# Side-chain replacements in a minibinder against cobyric acid synthase

The target was the GATase cobBQ-type domain of cobyric acid synthase from Caldanaerobacter subterraneus subsp. tengcongensis.

Target sequence: EVDVAIINLPHISNFTDFDPLTKVPGVKIKYVNKGERIGDCDVLIIPGTKNTIGDLKVLKDYGLDKEILNLREKGKFIVGICGGFQMLGKVIKDPYHIESDTEEMEGLGLLSIETVIEREKTTSETKAFLGEELPDTLSSLKGLFVTGYEIHMGESYILGKGKHFSIVVERNKEKVKVLDGAVSEDGRVFGTYIHGIFENSLF

Starting minibinder, 92 residues in length: SRRAIFAELREKMAAAKQEAFADLREIIEERLGFDDDDDDDDDDPADFFFDALAKFADQGNDDFWDLAISFGENLNEEFRALRAEAEALLAQ

Backbone model:
Amino acid sequence: EVDVAIINLPHISNFTDFDPLTKVPGVKIKYVNKGERIGDCDVLIIPGTKNTIGDLKVLKDYGLDKEILNLREKGKFIVGICGGFQMLGKVIKDPYHIESDTEEMEGLGLLSIETVIEREKTTSETKAFLGEELPDTLSSLKGLFVTGYEIHMGESYILGKGKHFSIVVERNKEKVKVLDGAVSEDGRVFGTYIHGIFENSLF
Amino acid sequence: SRRAIFAELREKMAAAKQEAFADLREIIEERLGFDDDDDDDDDDPADFFFDALAKFADQGNDDFWDLAISFGENLNEEFRALRAEAEALLAQ
């Protein structure tokens, strides 16, 4: 049985991403609101948000950032989707002030990525293969084909030796090769821009 | 009995993935003329696929891309069928 905690962000962008998980036998889901403690769990999910910098500030103000870091120290899985993926990185830059009055904000530092919030919105129906060099903890995911969609304002860049989570091969029926997401060295922290990935239920 | 059903499902899905990538390798080698000269990639058939993906991305080979996407969709359909079988057993 797997305990999954999902952070209920103030500006969460897609509540339905996680509905498929509620139907999986052996998976328990709880939503953690601001002002609450995350508690113990096996997997912590940070969902997508319409305001990454604003919601990250809320997480930090309520001390949830420290609880997330503690879960990482205990070897738990931490997953970020879209804005949640952006939060897992080292820094989020907002040079055009799309989401904030500041030019940047420190992320949670769990993935070696940098995110730049951009004016243009990426909106696509997306098809991808899960990554080539996934760590042993995620080896069953290697090469799986996933479908979903991307709705985000921003690009994320690997800092140093990081590995991408997936390779996007199609956006809006156009053939592409776009490296998506990131994975920690031990595979226990990962993120992706692809919404709906849990509907593929191969996880 | 639920644990046994899910364990069998996972085992069937892992086997289907390995076989599908092995079959895809043969198709790529025969029809697209790609021959992976690296001798150590053969332990996991998916590694061959990723090597081909990287090479053909540089060349812009639409035929390979069409094959890859069709392969991914077919593999997902097979997984969907396996899940449906397991769900039917759980309903008994």
């Amino acid at each position: 049985e797997v305990d999954v905690a999902i952070i209920n962000l103030p500006h969460i962008s897609n509540f339905t991403d996680f509905d498929p998980l509620t139907k999986v036998p052996g998976v328990k889901i709880k939503y953690v609101n601001k002002g609450e403690r995350i508690g113990d769990c096996d997997v912590l999910i940070i969902p997508g948000t319409k305001n990454t910098i604003g919601d990250l500030k809320v997480l930090k103000d309520y001390g949830l950032d420290k609880e997330i870091l503690n879960l990482r120290e205990k070897g738990k899985f931490i997953v970020g989707i879209c804005g949640g993926f952006q939060m897992l990185g080292k820094v989020i830059k907002d040079p055009y002030h799309i989401e904030s009055d500041t030019e940047e904000m420190e992320g949670l530092g769990l993935l070696s990525i940098e995110t730049v919030i951009e004016r243009e919105k990426t909106t696509s129906e997306t098809k991808a293969f899960l990554g080539e060099e996934l760590p042993d903890t995620l080896s069953s995911l290697k090469g799986l084909f996933v479908t979903g969609y991307e709705i985000h304002m921003g690009e994320s860049y690997i800092l140093g030796k990081g590995k991408h989570f997936s390779i996007v091969v199609e956006r809006n029926k156009e053939k592409v090769k776009v490296l998506d997401g990131a994975v920690s060295e031990d595979g226990r922290v990962f993120g992706t821009y692809i919404h709906g990935i849990f509907e593929n239920s191969l996880f | 009995s639920r644990r046994a059903i899910f364990a069998e499902l996972r085992e069937k899905m892992a086997a289907a993935k390995q076989e599908a990538f092995a079959d895809l390798r043969e198709i790529i080698e025969e029809r697209l003329g790609f021959d992976d000269d690296d001798d150590d990639d053969d332990d996991d058939p998916a590694d061959f696929f990723f090597d081909a993906l990287a090479k053909f991305a540089d060349q812009g080979n639409d035929d390979f891309w069409d094959l890859a996407i069709s392969f991914g969709e077919n593999l997902n359909e097979e997984f969907r069928a396996l899940r449906a079988e397991a769900e039917a057993l759980l309903a008994q």

The target site combined hydrophobic strand residues, including F129, F145, I167 and V169, with charged loop residues such as E132, K142, K175 and K177. All structures and binding outcomes were predicted computationally, and none was measured. Each design was made from, and compared with, the best so far, called the working design.

## 1. Positions 21, 47 and 65

With F to Y at position 21, D to E at 47 and W to F at 65, the modelled interface improved, and all three were kept. The new hydroxyl on helix 1 hydrogen-bonded to the backbone of target G143, a plausible contribution, while binder E47 preserved a salt bridge to target K142. Binder F65 still rested on target V169, K175 and V176, without tryptophan's hydrogen bonds.

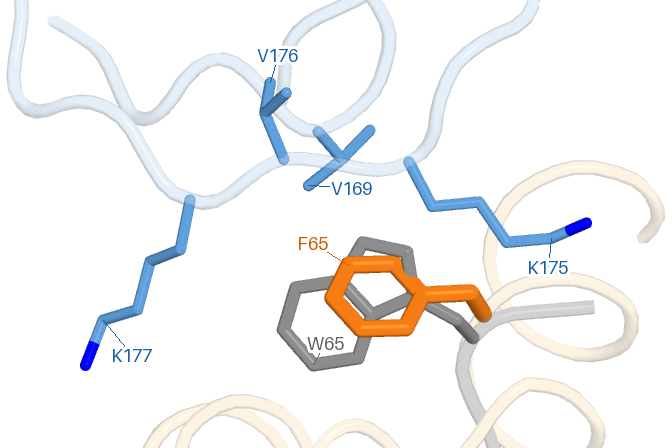
W to F at position 65 beside target V169, K175, V176 and K177, with the old side chain gray, the new orange and target residues blue. Throughout, dashed lines are the polar contacts of just the one model drawn; the text counts only contacts that most of the models share.

## 2. Positions 2, 6, 57 and 89

The replacements were R to E at position 2, F to M at 6, A to G at 57 and L to K at 89. Predicted affinity rose, making this the working design. Binder E2 settled against target P25, which arginine had only grazed, and M6 maintained packing there. Glycine largely gave up contact with target K177, and position 89 lay outside the interface. No single replacement could be credited.

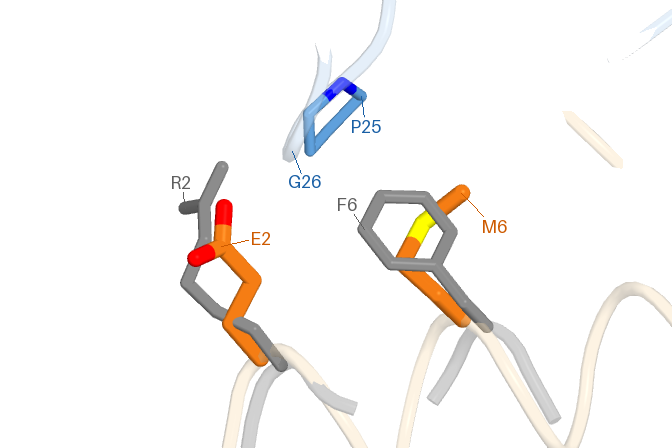
R to E at position 2 and F to M at 6, near target P25 and G26.

## 3. Positions 25, 54 and 78

Combining R to M at position 25, A to N at 54 and E to T at 78 left predicted affinity about level, and none was retained. Binder N54 hydrogen-bonded to target E132 and K177 without evident net benefit. The other two positions made no stable contact.

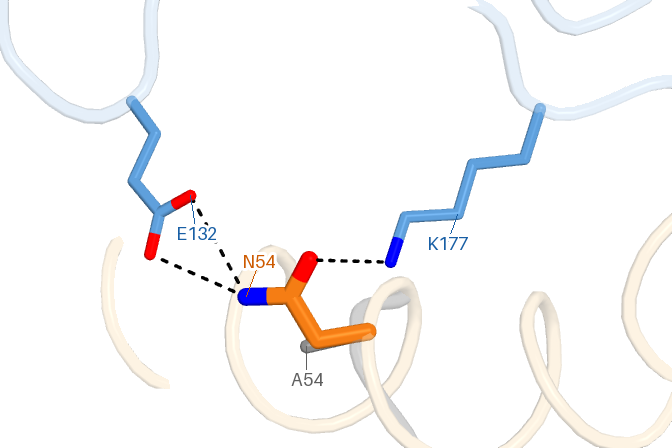
A to N at position 54, with target E132 and K177.

## 4. Positions 47, 58 and 72

After E to Q at position 47, D to W at 58 and G to Y at 72, predicted affinity fell sharply. The binder could not be placed reliably. The acids had paired with target K142 and K177, and the glycine lay near target F129 and F145, where tyrosine may have lacked room.

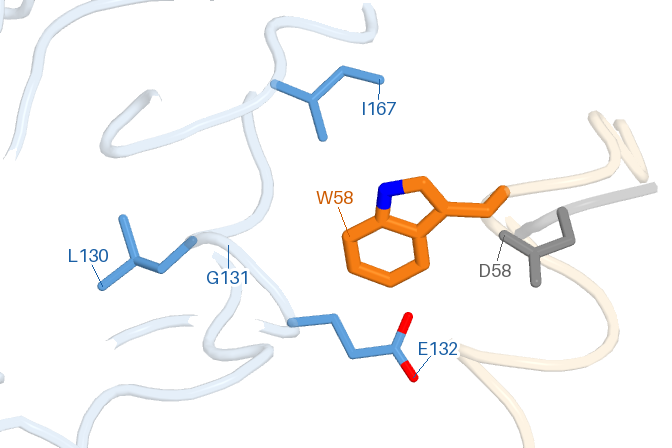
D to W at position 58, with the old binder overlaid on the new pose near target L130, G131, E132 and I167.

## 5. Positions 57, 62 and 68

This design carried G to K at position 57, D to Q at 62 and A to V at 68, and was a poorer predicted binder. Valine met target F129 as alanine had, and the other two stayed peripheral. Elsewhere, binder F50 lost target I167 and binder D58 lost its salt bridge, suggesting that helix 2 had shifted.

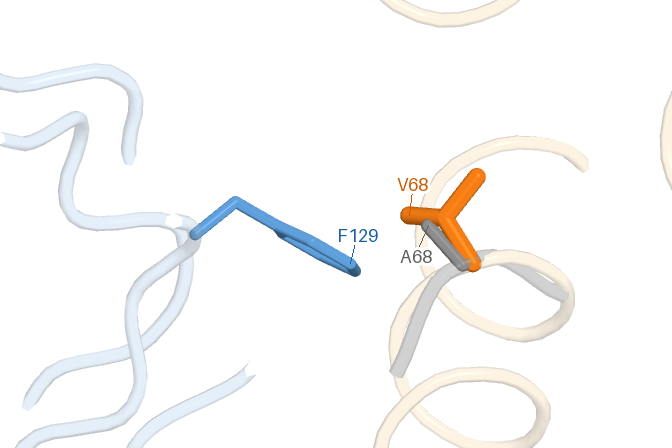
A to V at position 68, beside target F129.

## 6. Positions 21, 35, 47 and 83

With Y to F at position 21, D to R at 35, E to D at 47 and R to E at 83, the modelled interface deteriorated. Removing the hydroxyl cost the hydrogen bond to target G143, a possible cause. Positions 47 and 83 kept their partners, target K142 and S201, while position 35 had none.

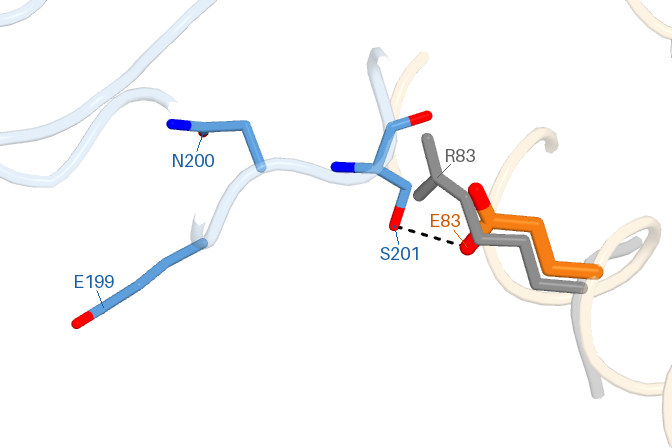
R to E at position 83, near target E199, N200 and S201.

## 7. Positions 44, 66 and 83

The replacements D to W at position 44, D to W at 66 and R to L at 83 gave a much poorer predicted binder, with no dependable binding geometry. Hydrophobic side chains could not reproduce the salt bridges to target K142 and K175 or the hydrogen bond to target S201, which may together have oriented the binder.

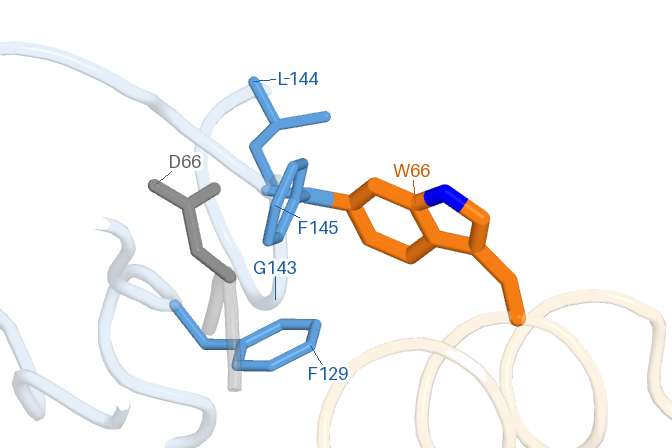
D to W at position 66, with the old binder superposed on the new pose near target F129, G143, L144 and F145.

## 8. Positions 50, 65, 66 and 83

Here F to L at position 50 accompanied F to D at 65, D to Q at 66 and R to N at 83. Predicted affinity was far lower. Leucine reached target F129 and E132 but missed G131, K142, G143 and I167, suggesting that this patch needed a broad ring. Binder D65 traded hydrophobic packing for a salt bridge to target K177, and the bonds from positions 66 and 83 disappeared.

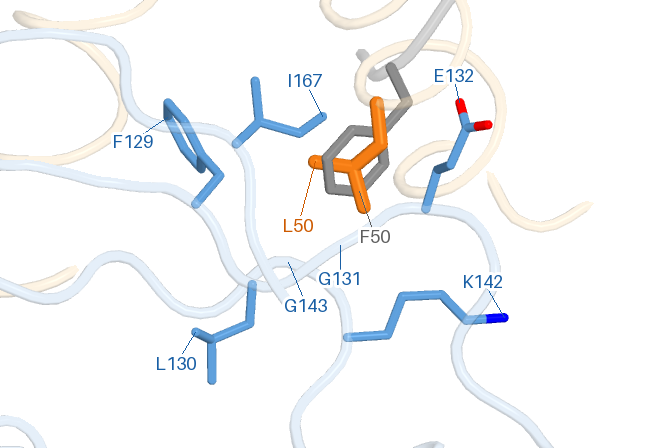
F to L at position 50, among target F129, E132, K142 and I167.

## 9. Positions 50, 53, 62 and 65

With F to N at position 50, L to Q at 53, D to Q at 62 and F to Y at 65, the modelled interface deteriorated severely. No trustworthy arrangement emerged. Binder F50 and L53 had both covered target I167, and polar amides probably suited that hydrophobic surface poorly.

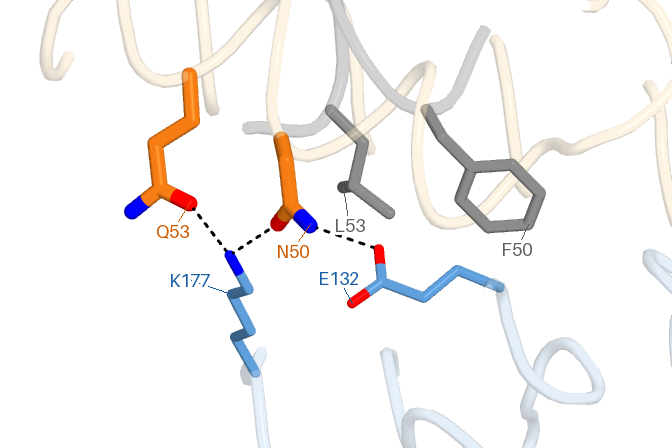
F to N at position 50 and L to Q at 53, with the old binder overlaid on the new pose near target E132 and K177.

## 10. Positions 2, 29, 50 and 62

This design combined E to R at position 2, E to R at 29, F to Y at 50 and D to P at 62. Predicted affinity was essentially unchanged, and the working design stood. Tyrosine retained most of phenylalanine's packing and hydrogen-bonded to the backbone of target L130 and G143, consistent with the ring being what mattered.

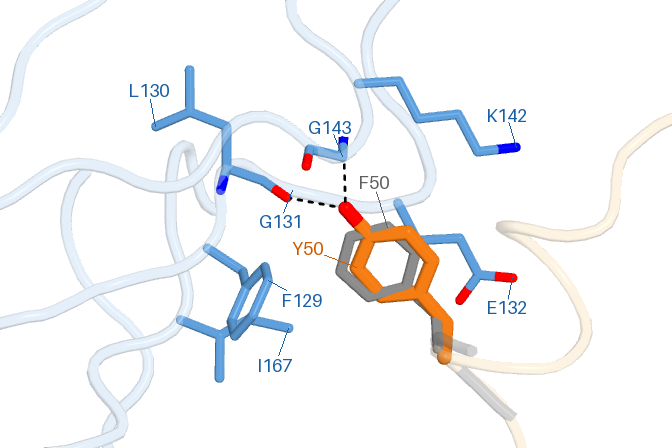
F to Y at position 50, among target L130, E132, G143 and I167.

## 11. Positions 40, 46 and 54

After D to S at position 40, A to I at 46 and A to N at 54, predicted affinity was higher, and all three were carried forward. The larger I46 on helix 2 leaned against target K142, binder N54 again bonded to target E132 and K177, and binder S40 stayed clear. Since N54 had brought no net gain in design 3, isoleucine seemed the likelier contributor, though it was never tested alone.

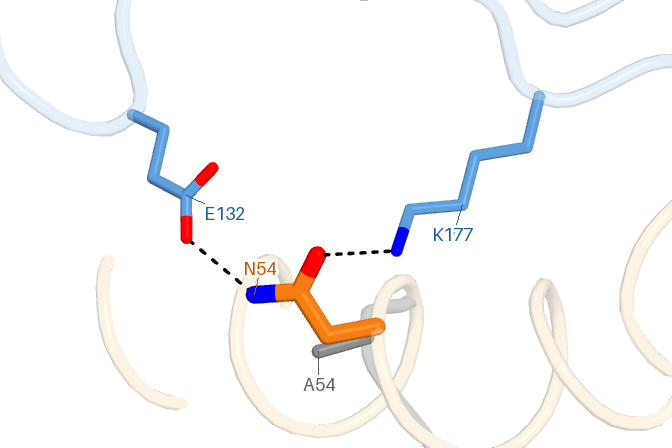
A to N at position 54, beside target E132 and K177.

## 12. Positions 47, 58 and 65

The replacements E to Q at position 47, D to N at 58 and F to D at 65 produced a comparable predicted binder and were not adopted. Binder Q47 exchanged a salt bridge for hydrogen bonds to target E132 and K142. Binder D65 lost target V169 and V176, but N58 picked up the latter, perhaps compensating. The ring at 65 was dispensable in this setting.

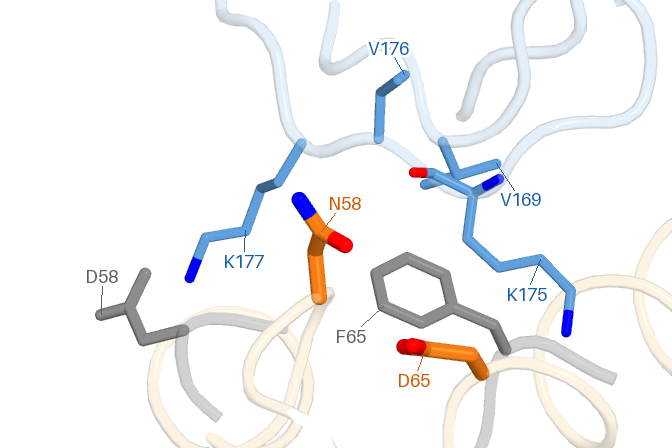
F to D at position 65 and D to N at 58, with target V169, K175, V176 and K177.

## 13. Positions 58, 68 and 69

With D to E at position 58, A to V at 68 and I to Y at 69, predicted affinity fell. The local contacts did not explain this, since all three kept their partners and tyrosine added a hydrogen bond to the backbone of target V169. Valine at 68 had also featured in design 5, hinting at limited space against target F129.

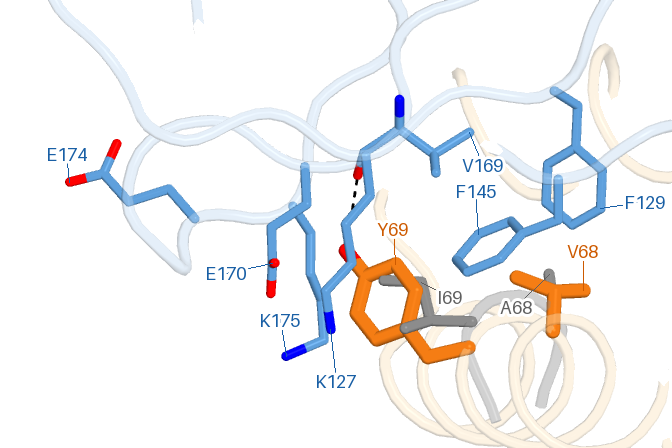
I to Y at position 69 and A to V at 68, near target F129, V169, E170 and K175.

## 14. Positions 44, 54 and 72

This design introduced D to G at position 44, N to R at 54 and G to W at 72, and the modelled interface deteriorated markedly. Tryptophan contacted target K127, F129, F145 and T147, but binder A68 and I69 lost packing, as though its bulk had levered helix 3 away. The salt bridge from position 44 and the hydrogen bonds from 54 also vanished.

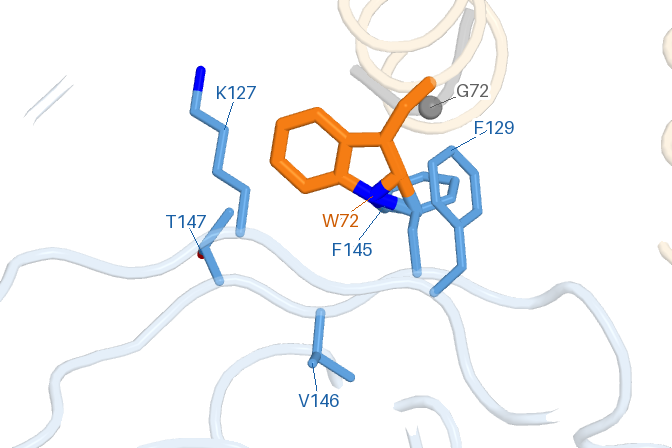
G to W at position 72, among target K127, F129, F145 and T147.

## 15. Positions 2, 22 and 78

After E to R at position 2, A to K at 22 and E to T at 78, predicted affinity held roughly steady, and the working design remained. Either charge at position 2 could lie against the uncharged target P25, and the other two positions were outside the interface.

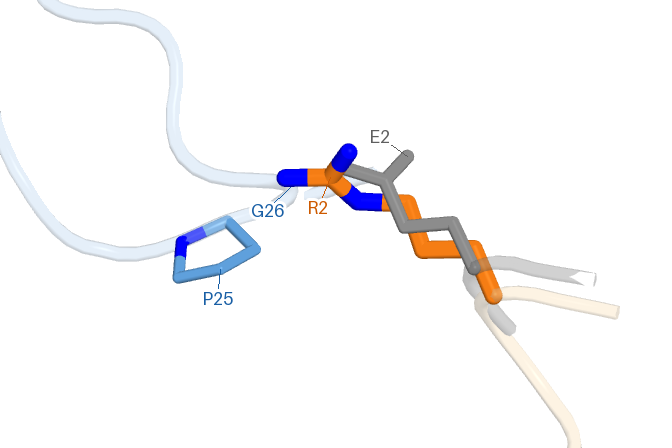
E to R at position 2, beside target P25 and G26.

## 16. Positions 21, 68 and 76

Combining Y to L at position 21, A to R at 68 and N to V at 76 yielded a far poorer predicted binder whose placement was uncertain. Leucine and valine lacked the polar groups that had bonded to the backbone of target G143 and F145, and arginine may have crowded target F129.

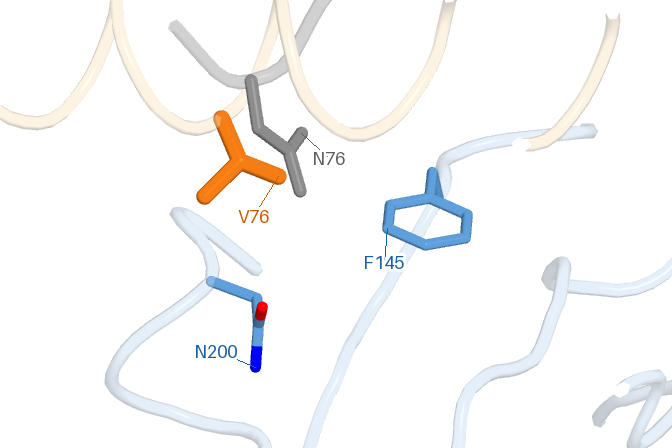
N to V at position 76, with target F145 and N200.

## 17. Positions 2, 43, 47 and 62

With E to R at position 2, D to E at 43, E to D at 47 and D to P at 62, predicted affinity was about the same, and nothing was carried forward. The shorter acid at 47 still paired with target K142, arginine still met target P25, and positions 43 and 62 made little or no contact.

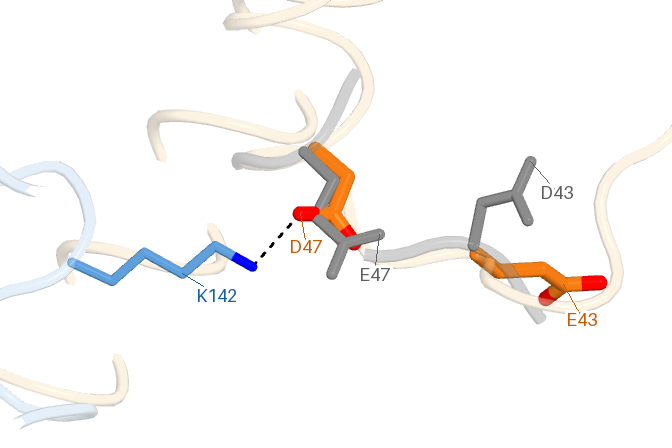
E to D at position 47 and D to E at 43, near target K142.

## What the target favored

Design 11 was the best overall, a far better predicted binder than the start, although its modelled interface was only moderately certain. It accumulated the replacements of designs 1, 2 and 11.

Final sequence: SERAIMAELREKMAAAKQEAYADLREIIEERLGFDDDDDSDDDDPIEFFFDALNKFGDQGNDDFFDLAISFGENLNEEFRALRAEAEAKLAQ

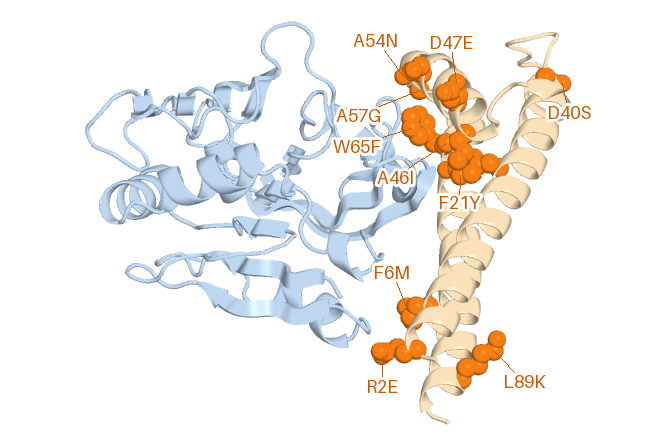
The final complex, with the target pale blue, the binder pale orange and side chains that differ from the start as orange spheres.

Because replacements always came in groups, preferences at single positions remained inferences. On binder helix 2, the predictions favored an aromatic ring, F or Y, at position 50, with hydrophobic neighbors at 46 and 53. They also favored side chains able to hydrogen-bond to the target's strand backbone, as binder Y21 and N76 did, and acids at 44 and 66 facing target K142 and K175. Position 47 tolerated D, E or Q, position 65 did not always need a ring, and position 2 accepted either charge.

The predictions disfavored bulk at binder positions 68 and 72, where alanine and glycine apparently let helix 3 lie close to target F129 and F145. Designs that removed the ring at 50 or replaced binder R83 also had lower predicted affinity, although R83 made no lasting contact in the final complex. New contacts alone were a poor guide, since predicted affinity fell in several designs that gained them.